Engineer: The surface to cover is a helical face and a neighbouring strand on a phage gp6-like head-tail connector protein from Betaproteobacteria. The binder is a nanobody.

Target: MPLISMDLALAHLRAESGDEDILIRLYADAAVQAVCDYTERQFYPDQAQLDAAMLAGTAGDAPKVATASVLAAALLMLGHLYANREDTVVGVSVAELPMGAKSLLSSYRVGMGA

Starting nanobody: QVQLQESGGGLVQAGGSLRLSCAASGSTSSISTYGWYRQAPGKLRELVAAIYSDGTTGYADSVKGRFTISRDNAKNTVYLQMNSLKAEDTAVYYCNAISTLRGRFFLYWGQGTQVTVSS

Modelled complex:
Amino acid sequence: MPLISMDLALAHLRAESGDEDILIRLYADAAVQAVCDYTERQFYPDQAQLDAAMLAGTAGDAPKVATASVLAAALLMLGHLYANREDTVVGVSVAELPMGAKSLLSSYRVGMGA
Amino acid sequence: QVQLQESGGGLVQAGGSLRLSCAASGSTSSISTYGWYRQAPGKLRELVAAIYSDGTTGYADSVKGRFTISRDNAKNTVYLQMNSLKAEDTAVYYCNAISTLRGRFFLYWGQGTQVTVSS
Repeated sequence: MPLISMDLALAHLRAESGDEDILIRLYADAAVQAVCDYTERQFYPDQAQLDAAMLAGTAGDAPKVATASVLAAALLMLGHLYANREDTVVGVSVAELPMGAKSLLSSYRVGMGA
Repeated sequence: QVQLQESGGGLVQAGGSLRLSCAASGSTSSISTYGWYRQAPGKLRELVAAIYSDGTTGYADSVKGRFTISRDNAKNTVYLQMNSLKAEDTAVYYCNAISTLRGRFFLYWGQGTQVTVSS
């Protein structure tokens, strides 16, 4: 199960299930990856999924069950990506974790960027 | 940096098939997800198929059962197999990749390939 369920993503965004579901899932996936990359660890929604990943050898770096702060940080980033989903850029665009998300993750990082 | 190059577009009759390719080059090891978007004239770009970081796929309802996204990791290439094409599938198709590094998101876009479905 993903860290951000589709139901939770829709509720956070105040969106209805429909034509944007695959995009919302894509951004939720990206938001979780950014949180994991920023904290240098892999997060799981509960102990059962962490245990299953450990057994399968796919748990990743420094695996942990996500706290409410980790989940909230990922949801903030999902909201940021979704709010800007219509920005069209040829080549590459770059987005940062919002400062609120970085604050929620501060216990996992020695130094915080701006 | 990652560069994405689409190919395989063209003119096809309704009911026909095309396979689009998206070759990724550069720092591709950090890419976690791929997507195919399309944009018809006068419309917003829409995501039609995605490969998520866990390897599962998703499709827009308008293409489900007709389109298949896949990847060949050895070639750093993503494909969109498009079957049972309809006139409403006419659009420029764009490959997209997302990578993350140190709390930054990099959303990469190709230049697009035109698909035209004639009736």

How do they meet?

Analyst: Numbering each chain sequentially, the nanobody's CDR2 lies against the target helix around Arg25, Leu26 and Asp29. CDR3 touches the helices too, and pairs backbone to backbone with the target's Gly91 to Leu97 stretch. All structures and binding changes here are computed predictions, not observations.

Engineer: Each mutant changes the best nanobody so far, the parent. What about Thr56 to Ser in CDR2 with Arg104 to Tyr in CDR3?

Analyst: The pair is predicted to strengthen binding and becomes the parent. Ser56 keeps the hydrogen bond to the target's Arg25. Tyr104 still rests on the target's Val94 and Glu96, replacing a salt bridge to Glu96 with a hydrogen bond. A flat ring may suit this strand, but neither change can be credited alone.

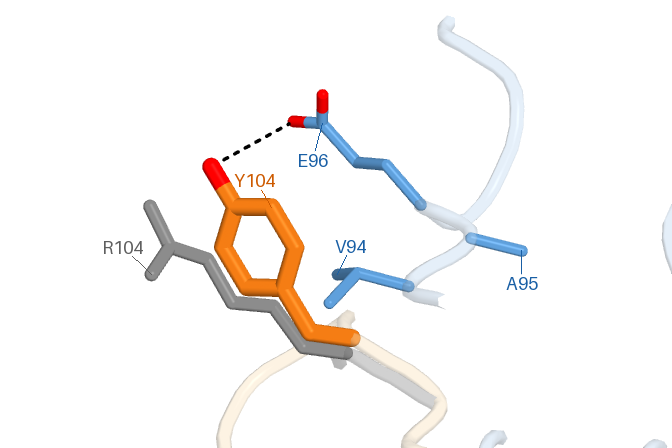
Arg104 to Tyr beside the target's Val94, Ala95 and Glu96, with the old side chain gray, the new one orange and target residues blue. Dashes in these pictures mark polar contacts in a single prediction; the text goes by what most predictions agree on, which may be fewer bonds.

Engineer: Thr100 to His with Gly103 to Asn, both in CDR3?

Analyst: These are predicted to weaken binding greatly. His100 adds contact with the target's Asp37, and Asn103 keeps the backbone bond to its Leu97, but the nanobody's Arg102 loses its backbone hydrogen bond to Asp37. The larger side chains may displace the loop.

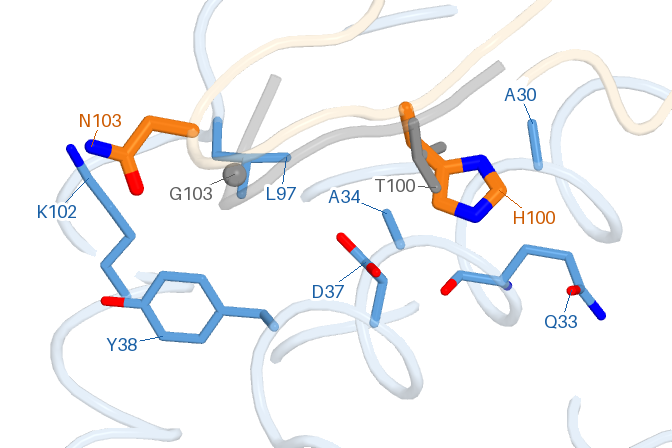
Thr100 to His and Gly103 to Asn near the target's Gln33, Ala34, Asp37 and Leu97.

Engineer: Tyr59 to Leu, in CDR2?

Analyst: Predicted binding hardly moves, so the parent stays. Either side chain only grazes the target's Ile22.

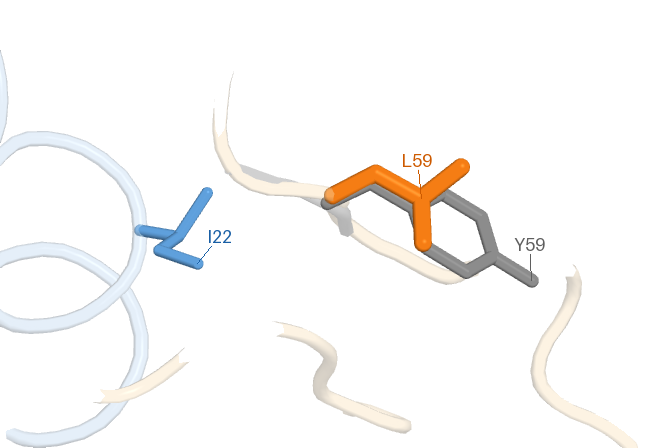
Tyr59 to Leu beside the target's Ile22.

Engineer: And Phe106 to Asp in CDR3?

Analyst: That is predicted to weaken binding. The ring lies on the target's Val92 and Val94, while aspartate scarcely reaches them. A short, charged side chain is probably poor cover for these hydrophobic residues.

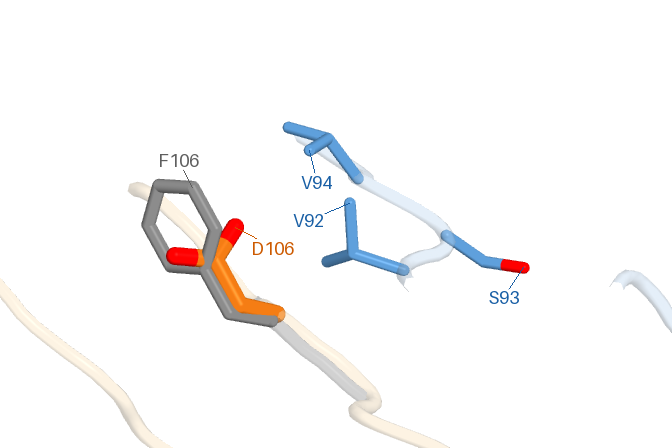
Phe106 to Asp over the target's Val92, Ser93 and Val94.

Engineer: Ser53 to Ile in CDR2, with Gly103 to Tyr?

Analyst: Weaker binding is predicted. Ile53 touches the target's Asp29 but loses serine's hydrogen bonds to Asp29 and Gln33. Tyr103 gains contacts with the target's Tyr38, Glu96, Leu97 and Lys102, while the nanobody's Arg102 again lets go of Asp37. The lost polar bonds may outweigh the added packing.

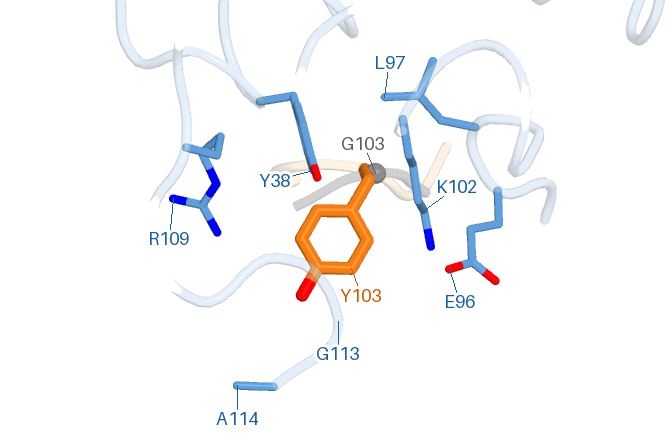
Gly103 to Tyr among the target's Tyr38, Glu96, Leu97 and Lys102.

Engineer: What happens with Tyr52 to Asn in CDR2 and Ile98 to His in CDR3?

Analyst: They are predicted to weaken binding sharply. In the parent, Tyr52 hydrogen-bonds to the backbone of the target's Ile22 and lies against Arg25 and Leu26, while Ile98 covers Leu26 and Ala30. Both changes put polar groups by Leu26, a plausible cost, but the mutant has no reliable placement to inspect.

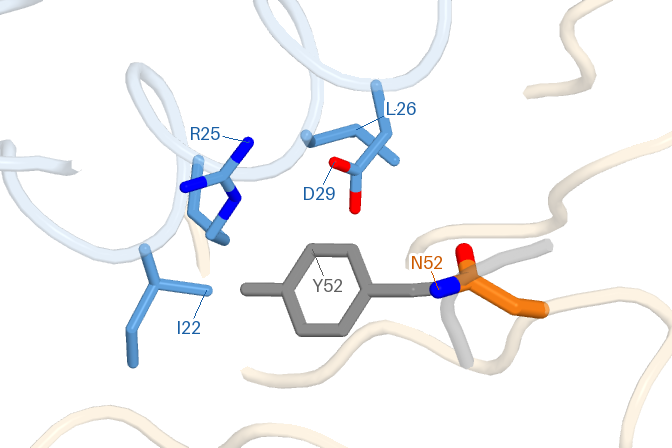
Tyr52 to Asn by the target's Ile22, Arg25, Leu26 and Asp29.

Engineer: Tyr52 to Gln, with Leu101 to Thr in CDR3?

Analyst: Predicted binding is again far weaker, with no trustworthy docked arrangement. Leu101 only brushes the target's Asp37 in the parent, so suspicion falls on the missing tyrosine, though this pair does not isolate it.

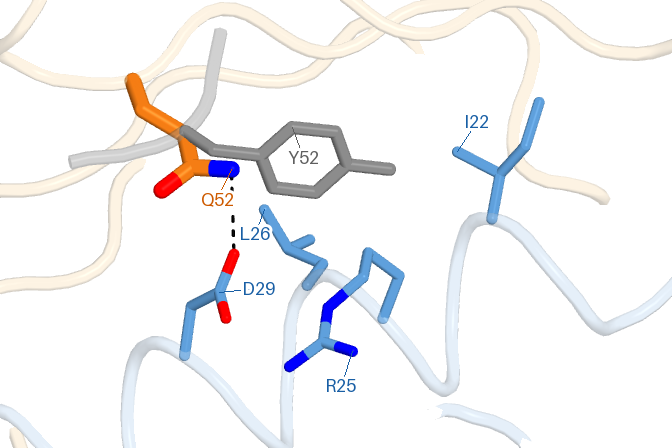
Tyr52 to Gln near the target's Ile22, Arg25, Leu26 and Asp29.

Engineer: Tyr52 to Lys, with Leu107 to Ser in CDR3?

Analyst: This mutant is predicted to weaken binding severely. Ser107 keeps the backbone bond to the target's Ser93. Lys52 forms a salt bridge with the target's Asp29, but the tyrosine's contacts vanish, as do the hydrogen bonds from the nanobody's Ser53 to Asp29 and Ser56 to Arg25. One charge pair seems unable to replace that network.

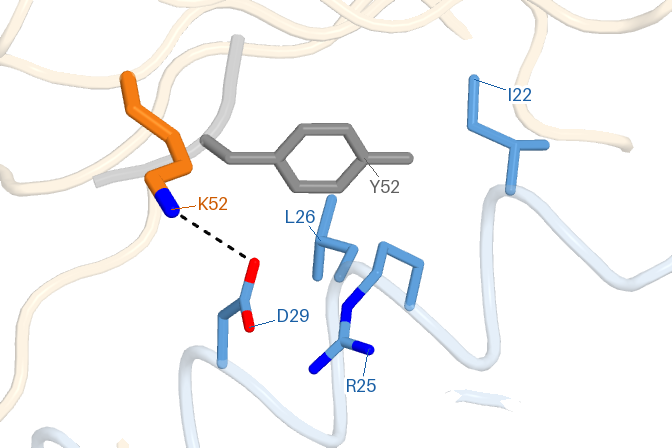
Tyr52 to Lys beside the target's Ile22, Arg25, Leu26 and Asp29.

Engineer: Tyr108 to Ser, at the end of CDR3?

Analyst: No clear difference in binding is predicted, and the parent stands. Serine gives up the ring's packing on the target's Val92, suggesting that contact is dispensable.

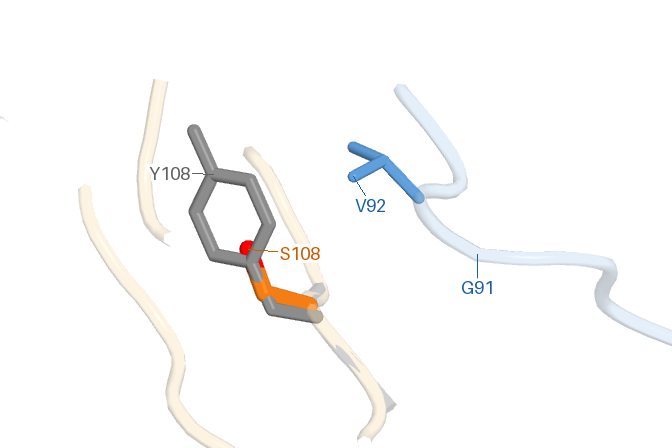
Tyr108 to Ser next to the target's Gly91 and Val92.

Engineer: Thr33 to Ile in CDR1, with Tyr104 to Gly?

Analyst: A large loss of binding is predicted. Ile33 reaches the target's Ala30 as well as Leu26, but Gly104 has no side chain to cover Val94 or bond to Glu96. The nanobody's Tyr52 also trades its usual contacts for a hydrogen bond to the target's Asp29. Either disturbance could be responsible.

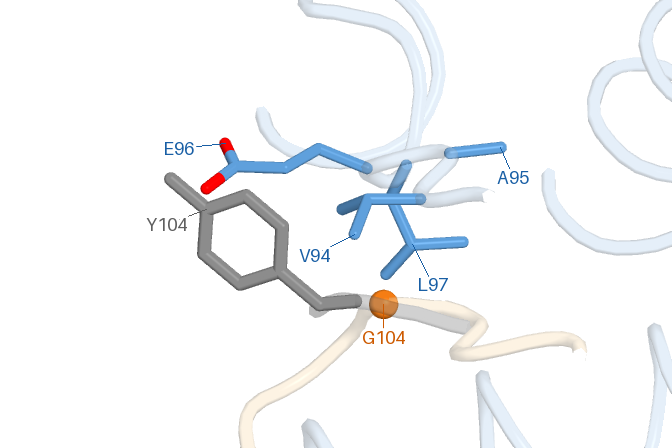
Tyr104 to Gly along the target's Val94, Ala95, Glu96 and Leu97.

Engineer: Phe105 to Leu, in CDR3?

Analyst: This single change is predicted to strengthen binding, making a new parent. Leucine occupies the same hydrophobic pocket, formed by the target's Ala30, Ala34, Met77 and Leu81. It keeps the backbone bond to Ala95 but no longer packs against Ala31 or Ala95. A smaller, more flexible side chain may fit with less strain.

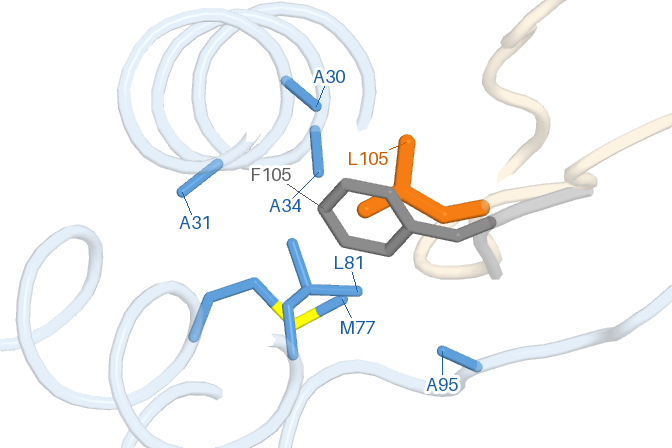
Phe105 to Leu among the target's Ala30, Ala34, Met77 and Leu81.

Engineer: Tyr52 to Asn, with Leu105 back to Phe?

Analyst: Together they are predicted to weaken binding drastically, and no dependable complex emerges. This mutant is the previous parent with only Asn52 added. That parent docks with Phe105, so the loss of a reliable placement points to removing Tyr52.

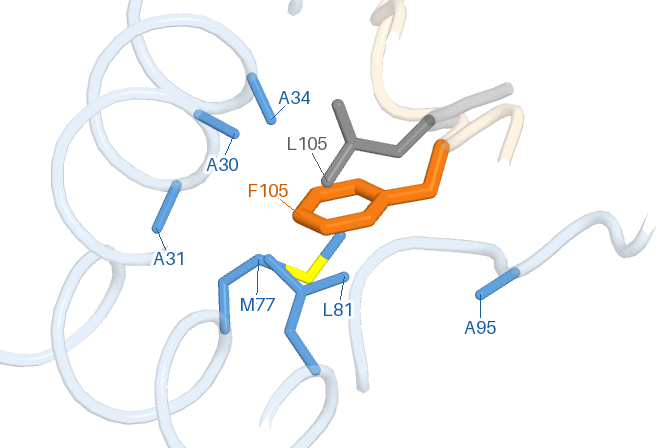
Leu105 to Phe among the target's Ala30, Ala34, Met77 and Leu81.

Engineer: Ser99 to Ala, in CDR3?

Analyst: Binding is predicted to stay about level, so the change is not kept. Neither residue makes lasting contact with the target, although the nanobody's Ser53 picks up a hydrogen bond to the target's Gln33.

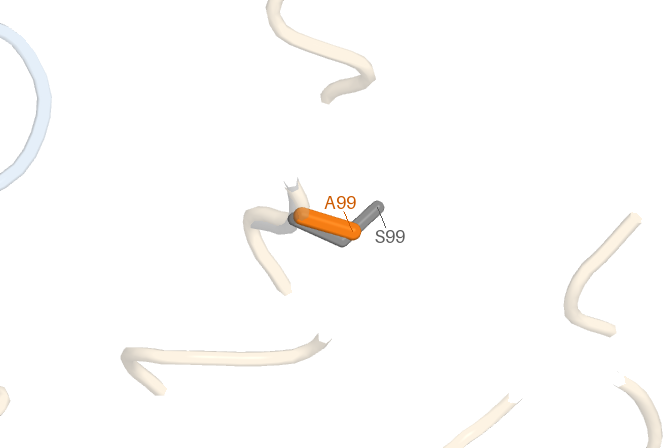
Ser99 to Ala, with no target residue near enough to draw.

Engineer: Leu105 to Ile?

Analyst: The prediction is essentially unchanged binding, and leucine stays. Isoleucine touches the same four pocket residues and keeps the backbone bond to the target's Ala95. The pocket appears to accept either branching pattern.

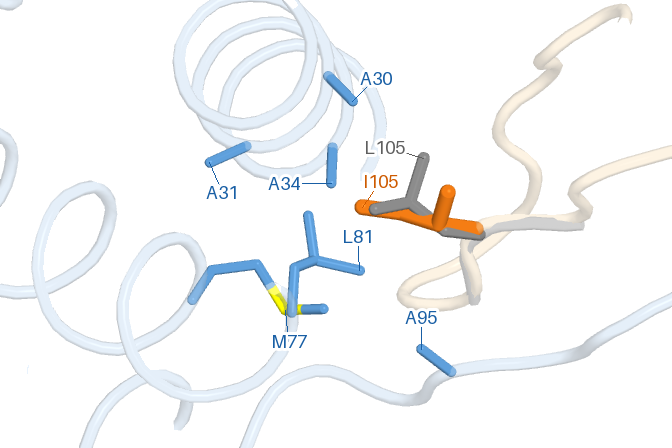
Leu105 to Ile among the target's Ala30, Ala34, Met77 and Leu81.

Engineer: Ser99 to Ala together with Phe106 to Leu?

Analyst: This combination is predicted to strengthen binding and becomes the parent. Ala99 still has no steady contact, and Leu106 keeps the target's Val94 while releasing Val92. Elsewhere, the nanobody's Ser32 and Ser53 gain contacts with the target's Gln33, while its Tyr104 loses the hydrogen bond to Glu96. Ala99 alone makes little difference, implicating Leu106 or the combination, but the contacts do not clearly explain the gain.

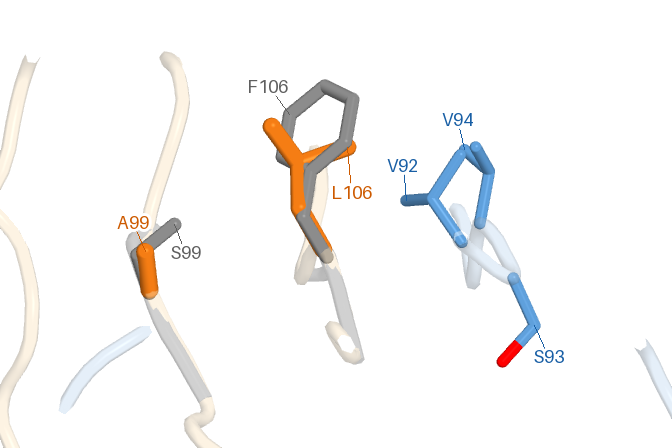
Phe106 to Leu and Ser99 to Ala, with the target's Val92, Ser93 and Val94.

Engineer: Tyr59 to Ser with Gly103 to Ala?

Analyst: Predicted binding is much the same, so neither is kept. Ser59 only skims the target's Ile22. Ala103 retains the backbone bond to the target's Leu97 and adds contact with Tyr38, so there seems to be room for a methyl group.

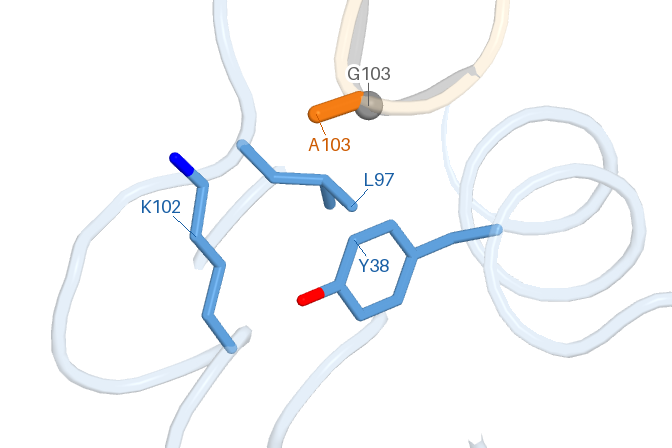
Gly103 to Ala near the target's Tyr38, Leu97 and Lys102.

Engineer: Which design comes out best overall?

Analyst: The one carrying Thr56 to Ser, Ser99 to Ala, Arg104 to Tyr, Phe105 to Leu and Phe106 to Leu. It is predicted to bind far more strongly than the start, with a confidently modelled interface.

Final nanobody: QVQLQESGGGLVQAGGSLRLSCAASGSTSSISTYGWYRQAPGKLRELVAAIYSDGSTGYADSVKGRFTISRDNAKNTVYLQMNSLKAEDTAVYYCNAIATLRGYLLLYWGQGTQVTVSS

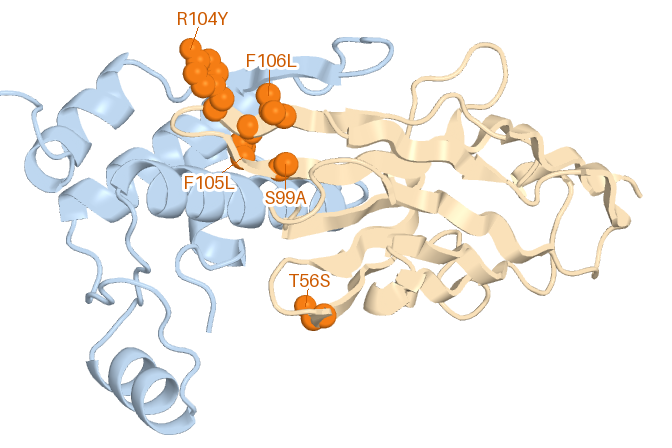
The final complex, with the target pale blue, the nanobody pale orange and side chains that differ from the start as orange spheres.

Engineer: So what does this target want from a binder?

Analyst: On the helix, the predictions favor Tyr52 against the target's Ile22, Arg25 and Leu26, with small hydroxyl side chains at nanobody positions 53 and 56 bonding to the target's Asp29, Gln33 and Arg25. The nanobody's Leu47 and Ile98 add hydrophobic cover for Leu26.

Along the strand, they favor CDR3 backbone pairing, with leucine or isoleucine at 105 in the pocket by the target's Met77 and Leu81. Tyrosine at 104 and leucine at 106 cover the target's Val94, though both enter in paired changes. Nanobody positions 59 and 108 look tolerant.

The predictions argue against Asn, Gln or Lys at 52 and Asp at 106. Less certainly, since the evidence comes from pairs, they discourage bulk at 100 and 103, Ile at 53 and Gly at 104.